Interviewer: How does a binder grip a mostly helical surface where greasy methionines lie among charged side chains? That is the problem posed by this DUF86 domain-containing protein from Arcobacteraceae.

The target sequence is: MPKKLEKILKCIEDIDFILNHNNFKITQEIEDKIIKPAINMNIMRIAEQFKKLKDDFEIKILKNFKNEDLKSMSDIFGNYDLDDISVENIIKNHLPTIKATIEKIREI

The starting nanobody is: EVQLVESGGGLVQPGRSLTLSCAASGFWASIDFFGWYRQAPGKQRELVAAISEAKSNNADSVKGRFTISRDNAKNSIYLQMNSLRPEDTALYYCAAEQIEWNPYYWGQGTQVTVSS

In silico complex, binder last:
């Protein structure tokens, strides 16, 4: 599996970990200074990796998995916002599909 | 390898401004993100701002007051800090990330002290 796709998957898993394993003593300060920045940085990392994948047409796996599917996923990150509503939309509506697609590539 | 050197810290009065600089040497074009972090005594290190070619992000605590920027011609990253408050007092670090390799490159830090 291409290293950029592995990194995208890792970033999605890290976001899931942050959202699902937070302790119950989270203050607003920790949310603002630690949790939210960590989630936002992982979204930015995903976007940067998709940008590089889109520019790198030499990856044979992309050609084998209908380049249009990965192009559609990368277009989500071509013009995105990091406000709370936009981040929630990315997490709930886009990351699960991206994760599933990458996991299918790994199985080959 | 990338080396990062911060400068521009100092003692300033509340409400004033400072510009921090981070000069990078080495493989500038291979860096995906640059960031500014800070750590006050007894506190956890926190992200202040990060920037790539396409996007920047500021922590909520400094949003509207601090601006990260990059100058590819000078291989430099800047943090413009306006409306400084005593709670901004910290050691400020420049950081660089190559996303695929996970290692962060860190500078030595530059001290910012905001006091009357």
């Amino acid at each position: 599996m291409p290293k950029k796709l592995e990194k995208i998957l890792k970033c999605i898993e890290d976001i899931d970990f942050i959202l699902n394993h937070n302790n119950f003593k989270i203050t607003q300060e920790i949310e603002d200074k630690i949790i939210k920045p960590a989630i936002n940085m992982n979204i930015m990392r995903i976007a940067e990796q998709f940008k590089k994948l889109k520019d790198d047409f030499e990856i044979k796996i992309l050609k084998n998995f209908k380049n249009e599917d990965l192009k559609s996923m990368s277009d989500i990150f071509g013009n995105y916002d990091l406000d709370d509503i936009s981040v929630e939309n990315i997490i709930k509506n886009h990351l699960p599909t991206i994760k599933a697609t990458i996991e299918k590539i790994r199985e080959i | 390898e990338v080396q990062l050197v911060e400068s521009g810290g100092g003692l300033v009065q509340p409400g004033r401004s400072l510009t921090l600089s981070c000069a990078a040497s080495g493989f500038w074009a291979s860096i995906d993100f640059f960031g500014w972090y800070r750590q006050a005594p007894g506190k956890q290190r926190e992200l202040v701002a990060a920037i790539s070619e396409a996007k920047s992000n500021n922590a909520d605590s400094v949003k509207g007051r601090f601006t990260i920027s990059r100058d590819n011609a000078k291989n430099s990253i800047y943090l413009q800090m306006n409306s400084l408050r005593p709670e901004d007092t910290a050691l400020y670090y420049c950081a660089a990330e190559q996303i695929e390799w996970n290692p962060y490159y860190w500078g030595q830090g530059t001290q910012v002290t905001v006091s009357s």

Designer: It has to cover nonpolar atoms without stranding charges away from water. Every structure and effect on binding here comes from a computer's assessment of the interface, not from measurement. Numbering runs sequentially along each chain, with no antibody scheme.

Interviewer: Does alanine 50 to tryptophan, in CDR2, make this binder stickier?

Designer: No, it is predicted to be far less sticky. Ala50 rests against target Met41, whereas the mutant cannot be placed reliably, so contacts offer no explanation. The starting design remains our reference, the best so far.

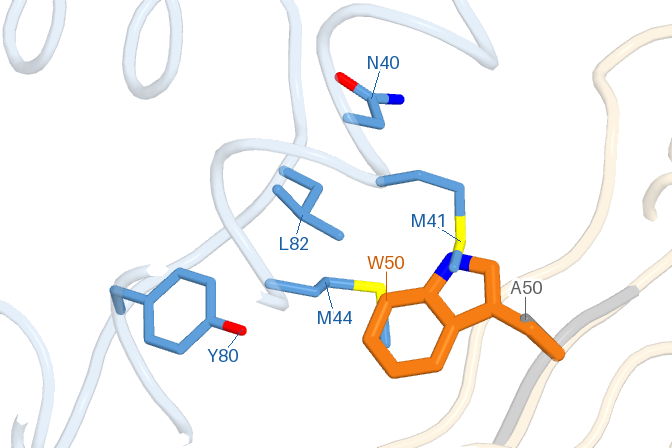
Alanine 50 to tryptophan is overlaid on the reference pose near target Met41 and Met44, with the old side chain gray, the new orange and target residues blue. In every panel, a dashed line is a polar contact in that particular model; a bond that most other predictions lack is treated as absent in the text.

Interviewer: Does asparagine 57 to leucine, also in CDR2, reduce the binder's hold?

Designer: No, the predicted hold becomes firmer. Asn57 touches target Met44 and Leu82; leucine keeps both and adds Asn40 and Met41. A hydrocarbon probably suits this greasy patch better than a polar amide. This design becomes the reference.

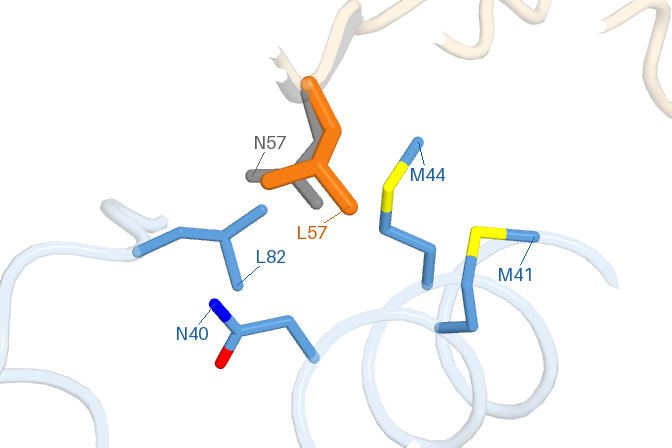
Asparagine 57 to leucine is shown with target Asn40, Met41, Met44 and Leu82.

Interviewer: If we introduce alanine 50 to valine with proline 103 to glutamine, in CDR3, should the binder improve?

Designer: Yes, improvement is expected. Valine reaches target Met44 as well as Met41, while position 103 makes no lasting contact either way. Binder Leu57 gives up its two added contacts, and Tyr104 its hydrogen bond to target Arg45. Better methionine coverage may help, but neither mutation can be credited alone. Both enter the reference.

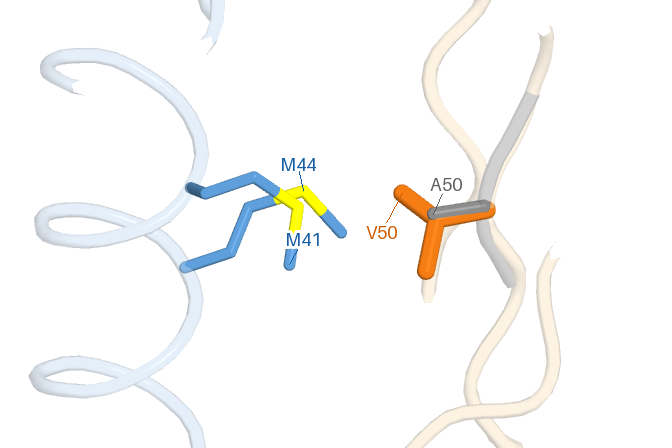
Alanine 50 to valine is shown with target Met41 and Met44.

Interviewer: Is the binder stickier with isoleucine 99 to leucine, in CDR3?

Designer: No, it is modelled as about equally sticky. Both isomers lie against target Arg45, Glu48 and Gln49. Packing against target Lys7 gives way to hydrogen bonds from the binder's backbone, while binder Glu100 loses its salt bridge to target Lys4. These changes may cancel, and Ile99 stays.

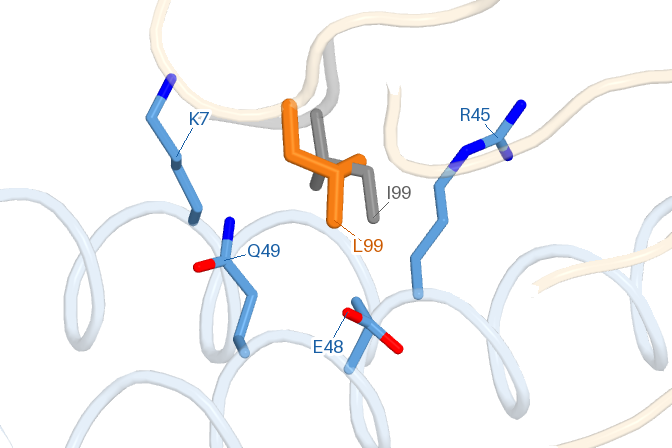
Isoleucine 99 to leucine is shown with target Lys7, Arg45, Glu48 and Gln49.

Interviewer: Do serine 52 to histidine, in CDR2, and asparagine 102 to aspartate, in CDR3, loosen the hold?

Designer: Yes, the predicted hold is greatly reduced. Ser52 only grazes target Glu48; histidine hydrogen-bonds to Glu48 and Tyr80 and meets Phe77. Position 102 trades a hydrogen bond with target Lys7 for a salt bridge. However, binder Leu47 loses target Pro37, and binder Lys55 loses its hydrogen bond to Tyr80's backbone. The new contacts may come at the expense of the wider fit. Neither mutation is kept.

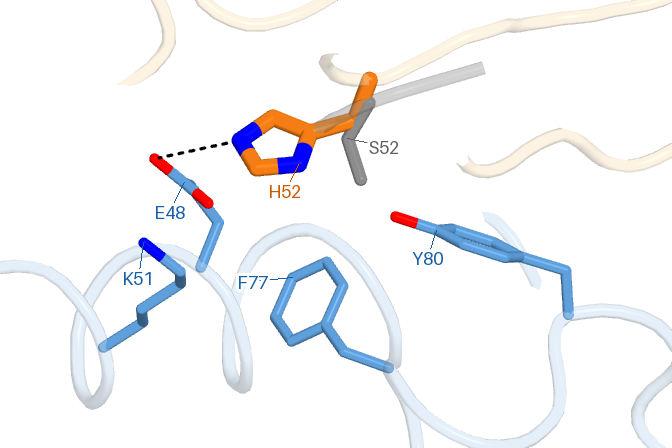
Serine 52 to histidine is shown with target Glu48, Lys51, Phe77 and Tyr80.

Interviewer: Should we expect improvement from glutamate 53 to arginine with alanine 54 to threonine?

Designer: No, expect no meaningful change. Both original CDR2 residues merely brush target Lys51. Threonine does likewise, and arginine skims target Glu48 and Lys52. They probably stay largely in water, softening even a charge reversal. The reference stands.

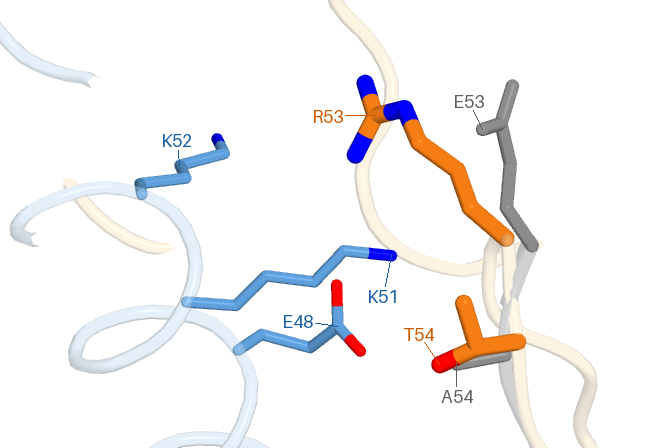
Glutamate 53 to arginine and alanine 54 to threonine are shown with target Glu48, Lys51 and Lys52.

Interviewer: Does leucine 57 to proline make it stickier?

Designer: No, far less sticky in the prediction. Leucine's contacts with target Met44 and Leu82 vanish, and the binder shifts. Proline restricts the backbone and lacks an amide hydrogen, so it may distort CDR2 as well as removing packing. Leu57 stays.

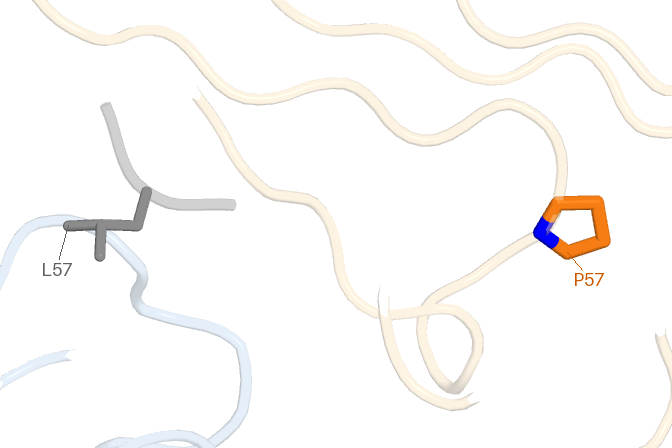
Leucine 57 to proline is shown with the old binder laid onto the new pose.

Interviewer: Is the hold reduced by phenylalanine 33 to arginine, in CDR1, with tyrosine 104 to proline, in CDR3?

Designer: Yes, the computed hold falls sharply. Phe33 covers target Met41, Met44 and Arg45, while Tyr104 hardly reaches Arg45. No dependable binding arrangement emerges for the mutant. Lost aromatic packing or a distorted loop could be responsible, and this pair cannot distinguish them. Neither is kept.

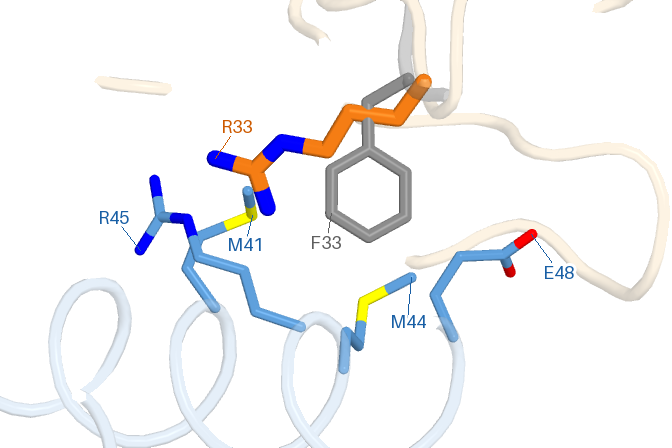
Phenylalanine 33 to arginine is overlaid on the reference pose near target Met41, Met44, Arg45 and Glu48.

Interviewer: If we introduce alanine 54 to arginine and glutamate 100 to leucine, should the binder improve?

Designer: No, expect a steep decline. Position 54 goes from brushing target Lys51 to a salt bridge with target Asp55. In CDR3, position 100 leaves target Lys3 and its Lys4 salt bridge for Asn67, Leu70 and Lys71, while binder Val50 loses target Met44. This suggests a rearranged, poorer fit, with neither mutation isolated. The reference is unchanged.

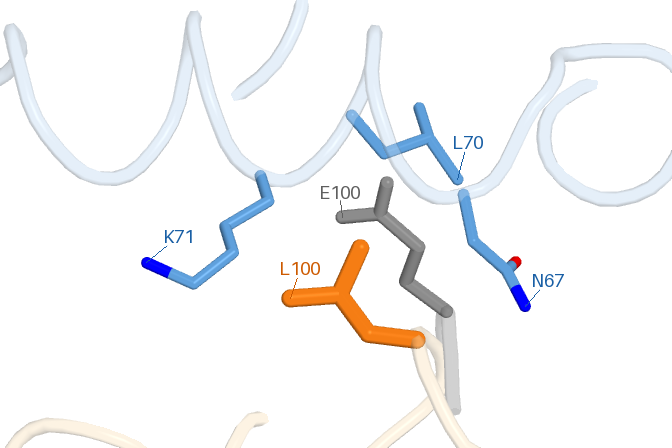
Glutamate 100 to leucine is shown near target Asn67, Leu70 and Lys71, with the old binder laid onto the new pose.

Interviewer: Does aspartate 32 to tyrosine, in CDR1, with valine 50 to alanine, add stickiness?

Designer: No, predicted stickiness drops a long way. Tyrosine still touches target Lys52 but cannot form aspartate's salt bridge, although binder Glu53 picks one up. Alanine keeps target Met41 and loses Met44. Either loss could matter, so the reference retains Asp32 and Val50.

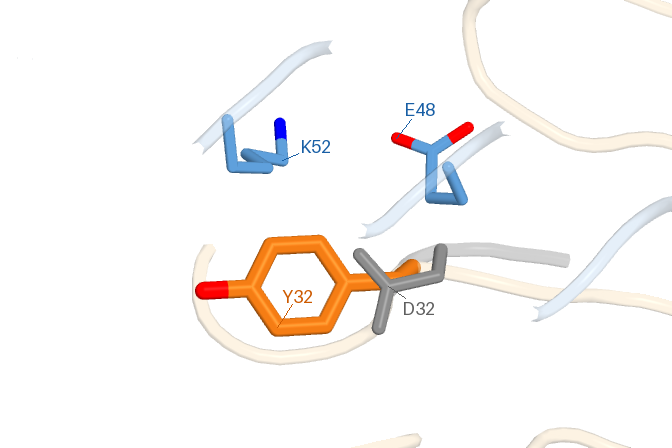
Aspartate 32 to tyrosine is shown with target Glu48 and Lys52.

Interviewer: Does asparagine 102 to glutamate weaken the hold?

Designer: No, the modelled hold is essentially unaffected. A hydrogen bond to target Lys7 becomes salt bridges to Lys7 and Lys10. Their attraction may only just repay the cost of drawing charges from water. Asn102 stays.

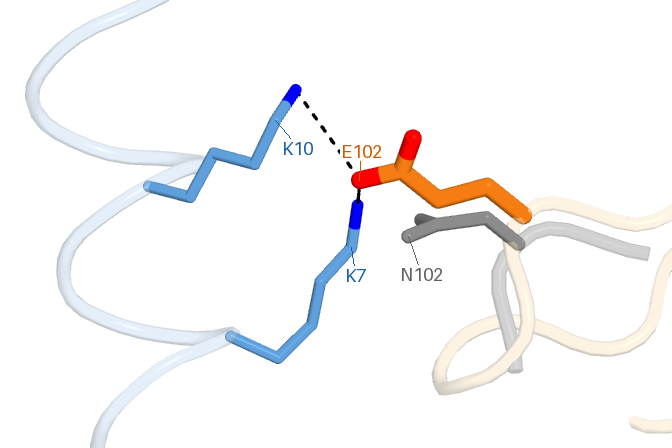
Asparagine 102 to glutamate is shown with target Lys7 and Lys10.

Interviewer: Should phenylalanine 33 to arginine on its own improve the binder?

Designer: No, expect a large decline. Again the binder has no trustworthy placement, so this mutation is damaging even without Pro104. It probably fails because it replaces a ring against the target's methionines with a positive charge beside target Arg45. Phe33 stays.

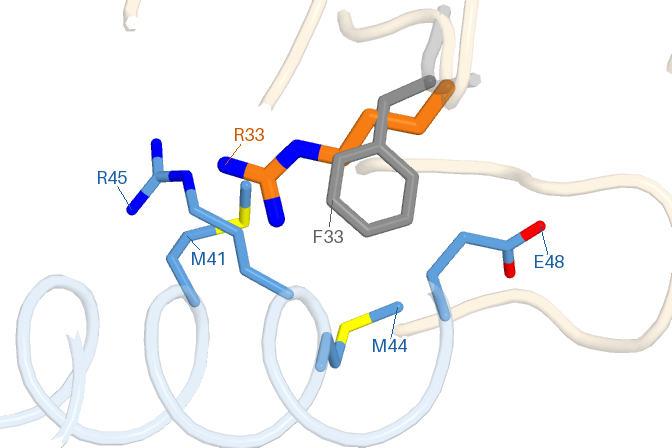
Phenylalanine 33 to arginine alone is overlaid on the reference pose near target Met41, Met44, Arg45 and Glu48.

Interviewer: Does serine 52 to aspartate make it stickier?

Designer: No, it is computed to be much less sticky. Serine sits at the edge of target Glu48, and the mutant's position is uncertain. Charge repulsion is plausible; considering the histidine design too, this spot may prefer something small and neutral. Ser52 stays.

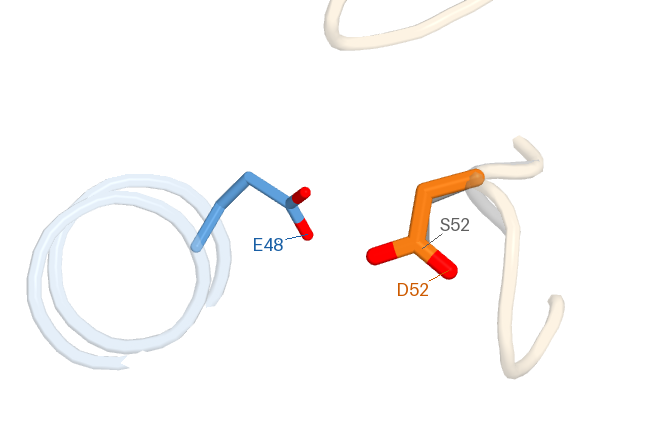
Serine 52 to aspartate is overlaid on the reference pose near target Glu48.

Interviewer: Does aspartate 32 to glycine reduce the hold?

Designer: Yes, the predicted hold is far weaker. Glycine removes the side chain that pairs with target Lys52, and no convincing complex results. Both replacements here remove the acid, suggesting that the salt bridge matters, though glycine could also loosen CDR1. The reference keeps aspartate.

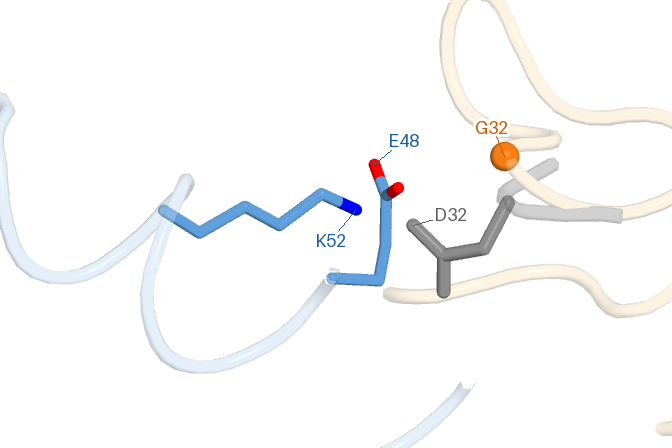
Aspartate 32 to glycine is overlaid on the reference pose near target Glu48 and Lys52.

Interviewer: With glutamate 53 to tyrosine, should we expect improvement?

Designer: No, expect a decline. Either residue makes only glancing contact with target Lys51. Binder Lys55 loses its packing against target Leu82, but the local contacts don't explain the result. Glu53 stays.

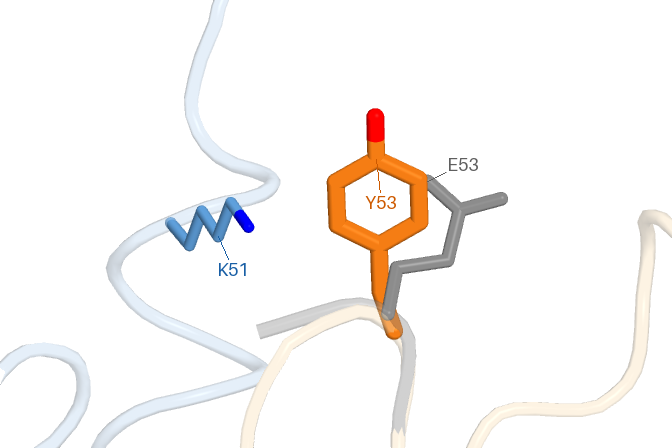
Glutamate 53 to tyrosine is shown with target Lys51.

Interviewer: Does valine 50 to tryptophan make the binder stickier?

Designer: No, it is predicted to be about equally sticky. Tryptophan covers target Met41 and Met44 as valine does, while binder Phe33 loses Met41. Val50 stays. Tryptophan fares far worse in the starting design, so its effect seems to depend on its surroundings, which now include Leu57 and Gln103.

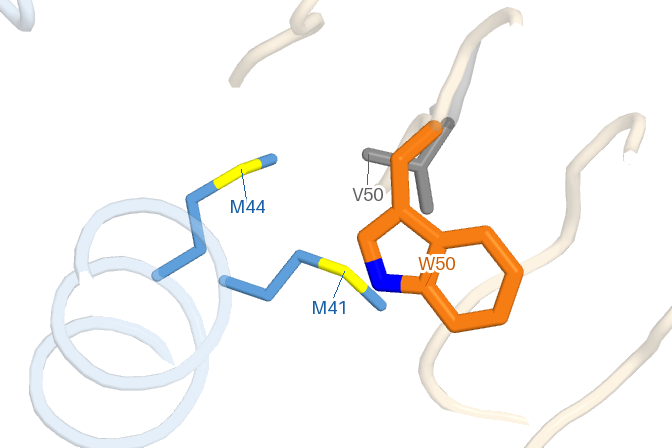
Valine 50 to tryptophan is shown with target Met41 and Met44.

Interviewer: Which design comes out best overall?

Designer: The one combining asparagine 57 to leucine, alanine 50 to valine and proline 103 to glutamine. Its predicted binding is far better than the start's, with moderate confidence in the interface.

Its sequence is: EVQLVESGGGLVQPGRSLTLSCAASGFWASIDFFGWYRQAPGKQRELVAVISEAKSLNADSVKGRFTISRDNAKNSIYLQMNSLRPEDTALYYCAAEQIEWNQYYWGQGTQVTVSS

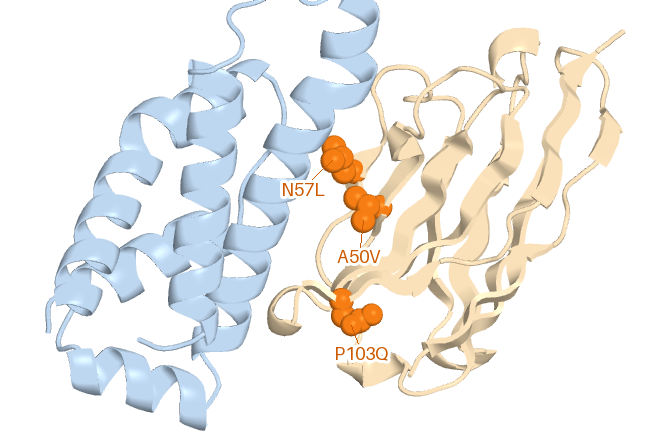
The final complex shows the target in pale blue and the binder in pale orange, with side chains that differ from the start as orange spheres.

Interviewer: What does this target want from a binder?

Designer: The predictions favor a nonpolar center over target Met41, Met44 and Leu82, supplied by the binder's aromatic Phe33 and aliphatic Val50 and Leu57. Around it, they favor an acid at binder position 32 facing target Lys52, and small, neutral Ser52 beside target Glu48. Binder Glu46, Asp60, Glu97 and Glu100 pair with target Lys33, Lys36, Arg45 and Lys4 respectively, though their individual worth is untested.

They disfavor arginine at binder position 33, proline at 57, aspartate at 52, glycine at 32 and tyrosine at 53, and tolerate tryptophan at 50 in only one of two settings. Extra salt bridges bring no automatic gain: the designs they favor keep the methionines covered and the surrounding charges paired.